Substitutions in an antibody Fv against a Bradyrhizobium DUF6894 protein

The surface this Fv covers on the DUF6894 domain-containing protein from Bradyrhizobium erythrophlei consists of one face of a helix, the neighbouring strands and two aspartate-bearing loops. All structures and effects described here are model predictions, and none has been checked by experiment.

Target: MQKFFFDMKDGVPLRDSVGLEFKTNADAIAHCKVLAQHFRDESLRDDQDLEISVVNALGREIHRQFVHRE

Starting Fv: VH: EVQLVESGAEVKKPGASVKVSCKASGYDGFYFFLHWVRQAPGQRLEWMGWIFFLLGIAKYSQKFQDRVTITRDTSASTAYMELSSLRSEDTAIYYCARRRPSSSDSDETPSHSTLYYWGQGTLVTVSS VL: QSALTQPASVSGSPGQSITISCTGTSSDVGGYDSVSWFQQHPGKAPKLMLYDVSKRPSGVSSRFSGSKSGNTASLTISGLQAEDEADYYCSSHPKSMTKVFGGGTKLTVL

In silico complex, binder last:
């Protein structure tokens, strides 16, 4: 199991200090897509700059995804 | 059914801190945002911030960001709002609130940001 | 965050229609169709009456309607009833997943 962090970015980063454990990078990236849906549900469709960044335990961003840009 | 149950009323002196809890039940999973909103007597509702329960990511209003901390404990299904350096103008009812869960039916659901479920409110009184 | 502007009070007689205004800016009310309206009776938590300017949640009477023009949203209550006497708040949900509330309007039913 590896720890991944899911930072939200909205001009200013909101850091995930807790993280979640996944077996692979692919599992963490799949989870980011689930998170994006929940963030879409909580935000305005017009918020085109909202994004989630998946960061590994070494601080490296392995994936970035816009919440409202499909 | 979603329920939000808050901790009891508090009396505090200026300069102290208060920590209000909000226990969420009736929903399976932690994929939701919980908002904190306060209301001083005879005053408007003020948004203080939110926490995304699963990850503990929080965002604060600019007015409160230097004094408010929002946290949660997933094992207790409970969020906390702590306000420090209390002043008499912090006397208010403090609410937790959240949106309705998304429906698979696209009809008649509240908007993404709409606060549909509310706790009963926690009165915090700050007096000398 | 700026507060949204509402009249301090409005009044009407049973059966009449009344309108409560909520004025913001192009950065909130004018820029997004995210205006909500809440009813609050004394000692109670707010109750959602309208969302997305004009949509009603299930269980809210069709006597409650909403509209927006420019930077001003409006809540209209038709067929006014004694139980409608309450405080009414508008809110807007601008970008960044934040919220802005109006100052509230006390509705009196005479």
């Amino acid at each position: 199991m590896q720890k991944f962090f899911f930072d939200m970015k909205d001009g200013v980063p909101l850091r995930d200090s807790v993280g979640l454990e996944f077996k692979t990078n692919a599992d963490a990236i799949a989870h980011c897509k689930v998170l994006a849906q929940h963030f879409r549900d909580e935000s305005l469709r017009d918020d085109q700059d909202l994004e989630i960044s998946v960061v590994n335990a070494l601080g490296r961003e392995i994936h970035r995804q816009f919440v409202h840009r499909e | 059914e979603v329920q939000l149950v808050e901790s009891g009323a508090e009396v505090k002196k200026p300069g102290a801190s208060v920590k209000v809890s909000c226990k969420a039940s009736g929903y399976d999973g932690f994929y939701f945002f919980l908002h904190w909103v306060r209301q001083a007597p005879g005053q408007r509702l003020e948004w203080m911030g939110w926490i995304f329960f699963l990850l503990g990511i929080a965002k604060y209003s600019q007015k409160f960001q230097d004094r408010v901390t929002i946290t949660r404990d997933t094992s207790a299904s409970t969020a906390y709002m702590e306000l420090s350096s209390l002043r008499s103008e912090d006397t208010a009812i403090y609410y937790c609130a959240r949106r309705r869960p998304s429906s698979s039916d696209s009809d008649e659901t509240p908007s993404h940001s709409t606060l549909y479920y509310w706790g009963q409110g926690t009165l915090v009184t700050v007096s000398s | 965050q700026s507060a949204l502007t509402q009249p301090a009070s409005v009044s009407g007689s049973p059966g009449q229609s009344i309108t409560i205004s909520c004025t913001g800016t192009s950065s909130d009310v004018g820029g997004y169709d995210s205006v909500s309206w809440f009813q609050q009776h004394p000692g109670k938590a707010p109750k959602l009456m309208l969302y997305d300017v004009s949509k009603r949640p299930s269980g809210v009477s069709s006597r409650f309607s909403g509209s927006k023009s420019g930077n001003t949203a409006s809540l209209t209550i038709s067929g006014l009833q004694a139980e409608d006497e309450a405080d009414y708040y508008c809110s807007s949900h601008p970008k960044s997943m934040t919220k802005v509330f109006g100052g509230g309007t006390k509705l009196t039913v005479l």

Antibody residues carry the prefix H: (heavy) or L: (light), and unprefixed residues belong to the target. Numbering is sequential along each chain. Each mutant is built on the baseline, meaning the best design so far, and compared with it.

1. L:S96G removes a CDR-L3 side chain that hydrogen-bonds to Asp10, at a position whose backbone bonds to Asp47. Predicted binding is stronger, and the mutant becomes the baseline. Glycine keeps the Asp47 bond, while neighbouring L:Lys95 gains one to the Asp46 backbone. The serine hydroxyl seems dispensable, and glycine may let the loop settle more comfortably.

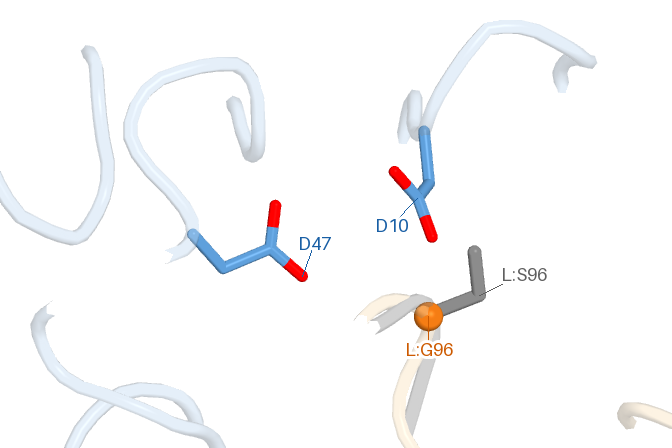
L:S96G is shown with Asp10 and Asp47, with the old side chain in gray, the new residue in orange and target residues in blue. Each close-up shows one of several predicted models, with close polar atoms joined by dashes; the discussion ignores those that don't recur across predictions.

2. H:L55M/H:I57L changes two CDR-H2 residues: H:Leu55 rests against Asp16 and Leu20, and H:Ile57 against Leu14 and Asp16. The mutant ranks lower and is dropped. Methionine reaches Phe6, Asp16 and Leu35 but leaves Leu20, the new leucine trades Asp16 for Phe39, and L:Lys95 loses Asp46. Both substitutions remain hydrophobic, so shape probably matters here too.

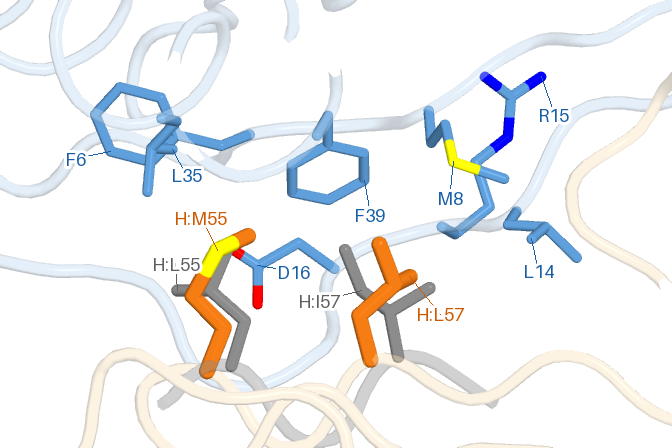
H:L55M/H:I57L is shown among Phe6, Leu14, Asp16, Leu35 and Phe39.

3. H:Y31E/H:S111Y replaces a CDR-H1 tyrosine lying along His31, Leu35 and His38, with a backbone hydrogen bond to His38, and a CDR-H3 serine that grazes Asp41. The pair is predicted to be tolerated without gain, so the baseline stays. Glutamate retains only packing against His38, H:Tyr111 finds no lasting partner, and L:Lys95 loses Asp46. The contacts do not explain why these losses cost so little.

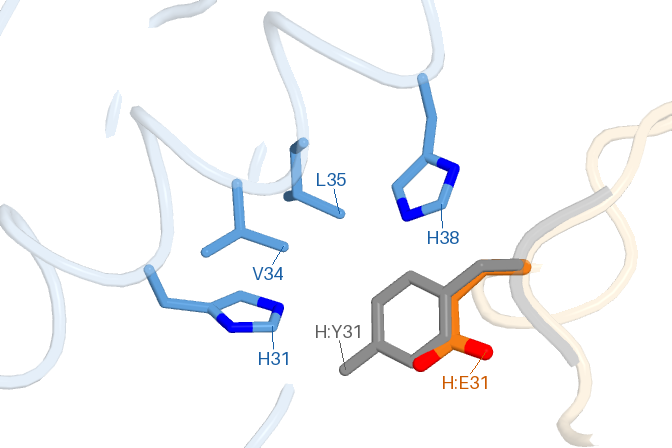
H:Y31E appears beside His31, Val34, Leu35 and His38.

4. H:S102R puts arginine where a CDR-H3 serine hydrogen-bonds to Asp41. Predicted binding is about the same, and the serine stays. Arginine forms a salt bridge with Asp41 and leans on Gln37, while L:Lys95 loses its Asp46 hydrogen bond. The bridge may only repay the cost of desolvating and ordering a long side chain.

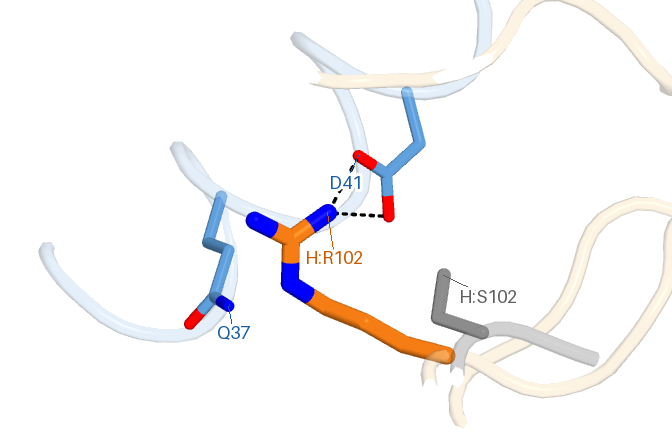
H:S102R is drawn with Gln37 and Asp41.

5. L:Y32N/L:P94I alters a CDR-L1 tyrosine that contacts Leu44 and Asp46, and a CDR-L3 proline that brushes Leu44. This mutant ranks higher, and both substitutions carry forward. Asparagine keeps only Leu44, isoleucine makes the same light contact as proline, and the L:Lys95 hydrogen bond to Asp46 disappears. No new contact accounts for the gain, and neither substitution can be credited alone.

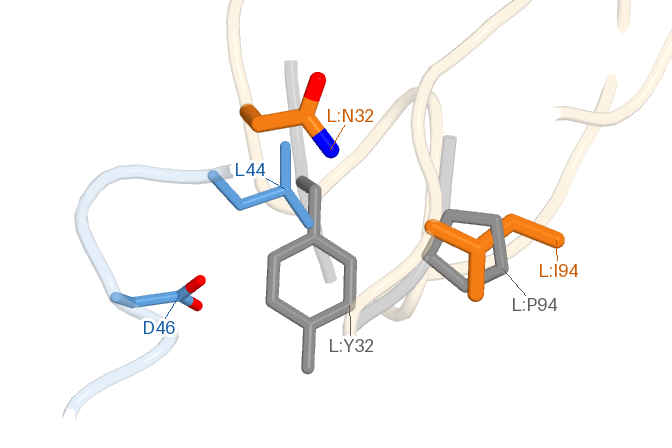
L:Y32N/L:P94I is shown near Leu44 and Asp46.

6. H:Y31R/H:L55D introduces charges in place of the tyrosine on His31, Leu35 and His38 and the leucine on Phe6, Asp16 and Leu20. Predicted binding is much weaker, and the mutant is discarded. The Fv can no longer be placed reliably on the target. Aspartate is a plausible culprit, since it would sit among hydrophobic residues beside the like-charged Asp16, but arginine may contribute.

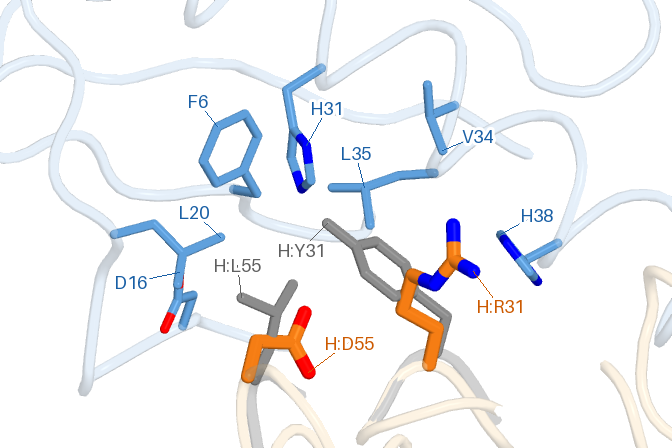
H:Y31R/H:L55D is laid onto the earlier design's pose, with Phe6, Asp16, Leu20, His31, Leu35 and His38.

7. H:G56A/H:H112R changes a CDR-H2 glycine with no persistent contact and a CDR-H3 histidine that skims Asp41 and Ser43. The pair is predicted to be advantageous and joins the baseline. Alanine lightly meets Ser17 and Val18, and H:Arg99 gains a salt bridge with Glu42. The new arginine lies near Arg45, normally a repulsive arrangement, so the bridge or a stiffer CDR-H2 may outweigh that cost.

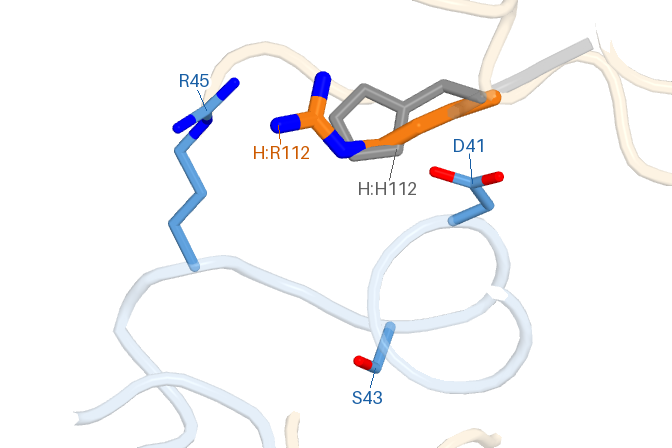
H:H112R appears with Asp41, Ser43 and Arg45.

8. H:S102R/H:T109D again replaces the serine bonded to Asp41, along with a CDR-H3 threonine that has no regular partner. The ranking hardly moves, and neither is kept. Arginine again engages Asp41 and Gln37, while aspartate stays unengaged. Packing appears elsewhere against Met8, His38 and Glu42, perhaps offset by loss of the H:Arg99 salt bridge.

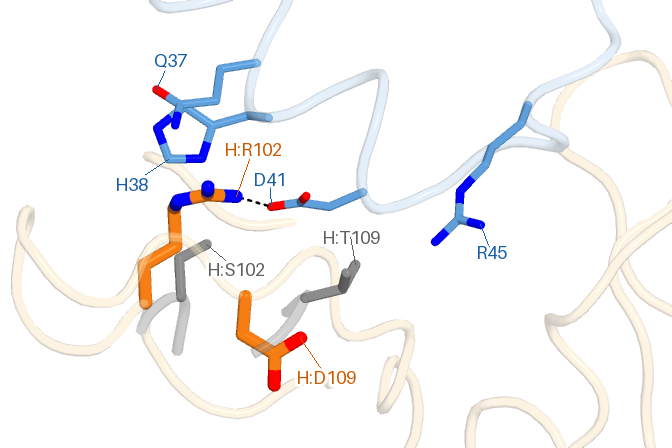
H:S102R/H:T109D is drawn with Gln37, His38, Asp41 and Arg45.

9. H:F52S/L:G96L exchanges the CDR-H2 ring covering Leu35 and Phe39 and the glycine whose backbone bonds to Asp47. The combination is expected to hurt badly, so the baseline stands. The Fv shifts, with serine bonding to His38 and leucine contacting Met8, Leu14 and Leu50. H:His35 loses its Glu42 hydrogen bond, and H:Tyr31 loses Leu35 and its backbone bond to His38. A gap left by the ring, the added leucine bulk, or both could drive the shift.

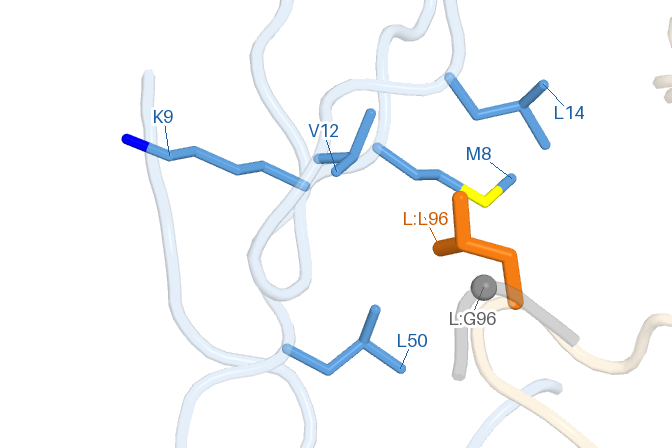
L:G96L is shown with Met8, Leu14 and Leu50, with the old binder laid onto the new pose.

10. H:F33Y/H:L55E adds a hydroxyl to the CDR-H1 ring that rests on Phe39 and Glu42, and swaps out the leucine on Phe6, Asp16 and Leu20. It ranks far lower and is set aside. No dependable binding geometry emerges. As in mutant 6, an acid at H:55 may clash with its surroundings, although the tyrosine's share cannot be separated.

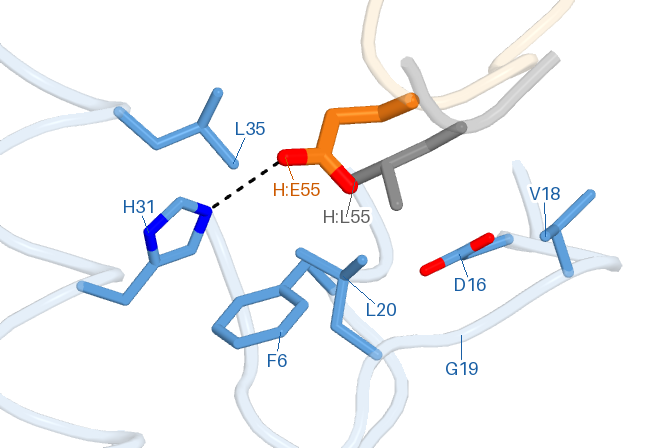
H:L55E appears among Phe6, Asp16, Val18, Leu20 and Leu35.

11. H:F33Y/H:K59V combines the same change over Phe39 and Glu42 with replacement of a CDR-H2 lysine that salt-bridges Asp10 and touches Leu14. This is predicted to be severely damaging and is not kept. The placement of the Fv is again uncertain. H:F33Y is common to both mutants, which suggests a poorly accommodated hydroxyl, but losing the Asp10 bridge could also be responsible.

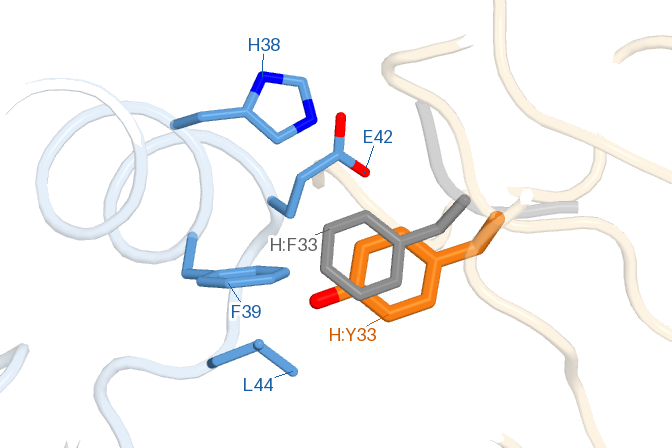
H:F33Y is drawn with His38, Phe39, Glu42 and Leu44.

12. H:T109L/L:N32G changes the unengaged CDR-H3 threonine and the asparagine against Leu44. Predicted binding is essentially unchanged, and the baseline holds. Leucine finds no stable contact, and glycine only grazes Leu44, Arg45 and Asp46. L:Gly31 gains a backbone-to-backbone bond with Asp46 while H:Trp50 leaves Leu14, so small gains and losses may cancel.

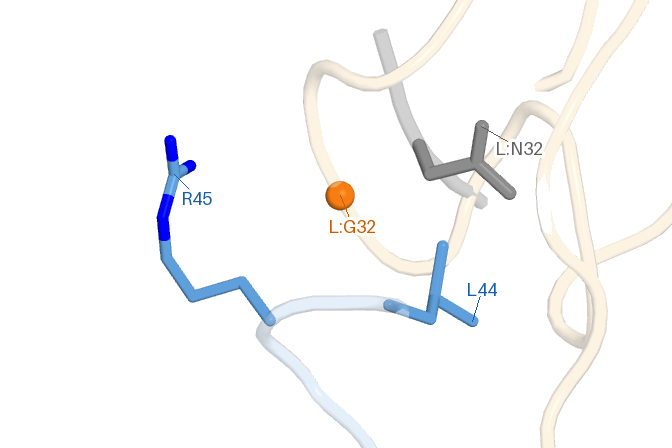
L:N32G is shown beside Leu44 and Arg45.

13. H:L55F/L:I94F installs phenylalanines for the leucine on Phe6, Asp16 and Leu20 and the isoleucine brushing Leu44. The mutant ranks far below the baseline and is dropped. H:Phe55 keeps those partners and adds Leu35, while L:Phe94 still scarcely reaches Leu44. Despite some new contacts elsewhere, H:Trp50 loses Leu14, L:Lys95 loses Asp47 and the H:Arg99 bridge breaks. Extra bulk at either site may strain the fit, though the contacts do not explain so large a drop.

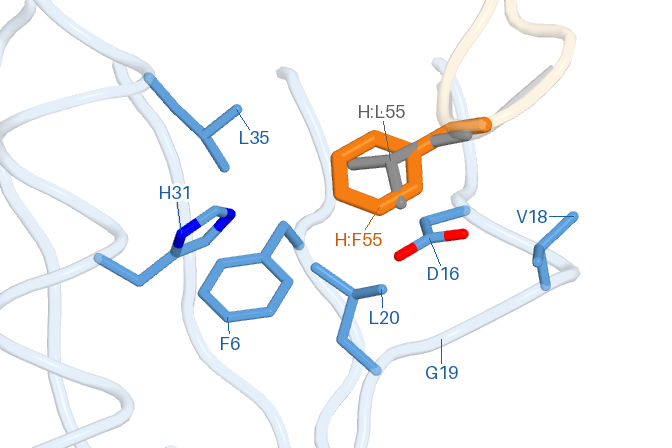
H:L55F appears among Phe6, Asp16, Leu20, His31 and Leu35.

14. H:F33W/H:T114I enlarges the ring on Phe39 and Glu42 and replaces a CDR-H3 threonine that also touches Glu42. The pair is expected neither to help nor to hurt, and is not adopted. Tryptophan adds His38, isoleucine disengages, and the hydrogen bonds from H:Tyr31 to His38 and H:His35 to Glu42 vanish. A larger ring apparently fits, so size alone is unlikely to explain the H:F33Y mutants.

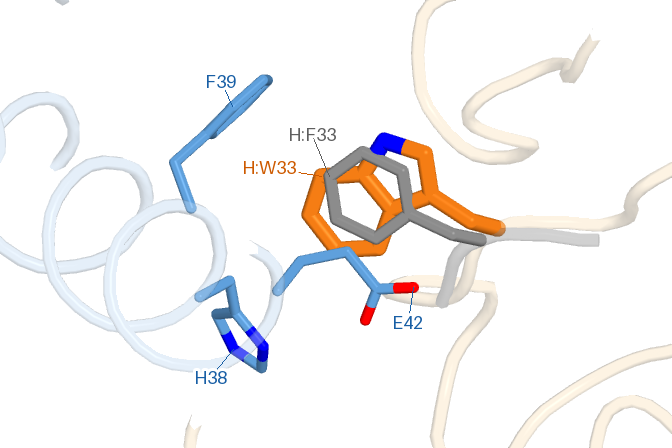
H:F33W is drawn with His38, Phe39 and Glu42.

15. L:N32S/L:G96R alters the asparagine on Leu44 and the glycine bonded to Asp47. It ranks about level with the baseline, which is retained. Serine only skims Leu44, while arginine preserves the Asp47 backbone bond and adds a hydrogen bond to the Asp10 backbone. The H:Arg99 bridge is lost, possibly cancelling that gain. L:96 thus seems able to hold a long polar side chain directed toward Asp10.

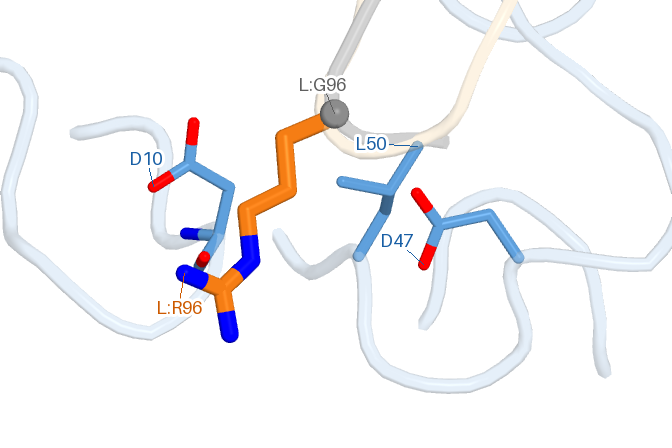
L:G96R is shown with Asp10, Asp47 and Leu50.

The best design overall is mutant 7, which carries H:G56A/H:H112R and L:Y32N/L:P94I/L:S96G. Its predicted binding is much stronger than that of the starting Fv, and its interface is modelled with confidence.

Final Fv: VH: EVQLVESGAEVKKPGASVKVSCKASGYDGFYFFLHWVRQAPGQRLEWMGWIFFLLAIAKYSQKFQDRVTITRDTSASTAYMELSSLRSEDTAIYYCARRRPSSSDSDETPSRSTLYYWGQGTLVTVSS VL: QSALTQPASVSGSPGQSITISCTGTSSDVGGNDSVSWFQQHPGKAPKLMLYDVSKRPSGVSSRFSGSKSGNTASLTISGLQAEDEADYYCSSHIKGMTKVFGGGTKLTVL

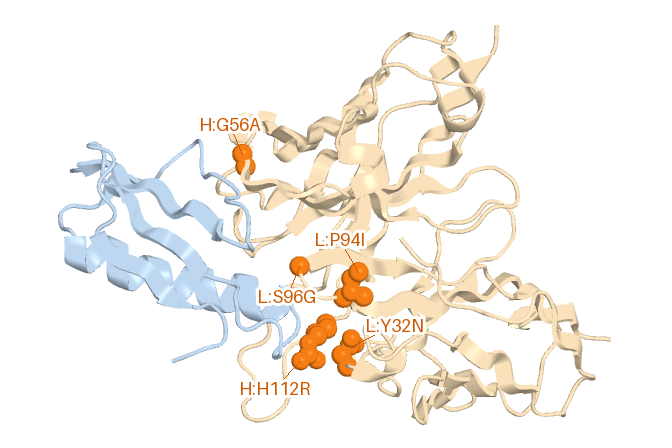
The whole final complex is shown with the target in pale blue, the Fv in pale orange and the side chains that differ from the start as orange spheres.

For this target, the predictions favor a closely fitted hydrophobic centre. Aromatics at H:33 and H:52 cover Phe39 and Leu35, H:Leu55 and H:Ile57 cover Phe6, Leu14 and Leu20, and L:Met97, never varied here, reaches Met8, Phe39 and Leu50. Around that centre, the preferred designs give the target's acids polar partners: H:Lys59 for Asp10, H:His35 and H:Arg99 for Glu42, H:Ser102 for Asp41, and the backbone of L:Gly96 for Asp47.

The predictions also favor L:Asn32 with L:Ile94, and H:Ala56 with H:Arg112, each supported only as a pair. Arginine at H:102 brings no predicted benefit, nor do the mutants involving H:109 or H:111. The changes to avoid, all judged from double substitutions, are an acid or phenylalanine at H:55, tyrosine at H:33, and removal of the H:52 ring or the H:59 charge.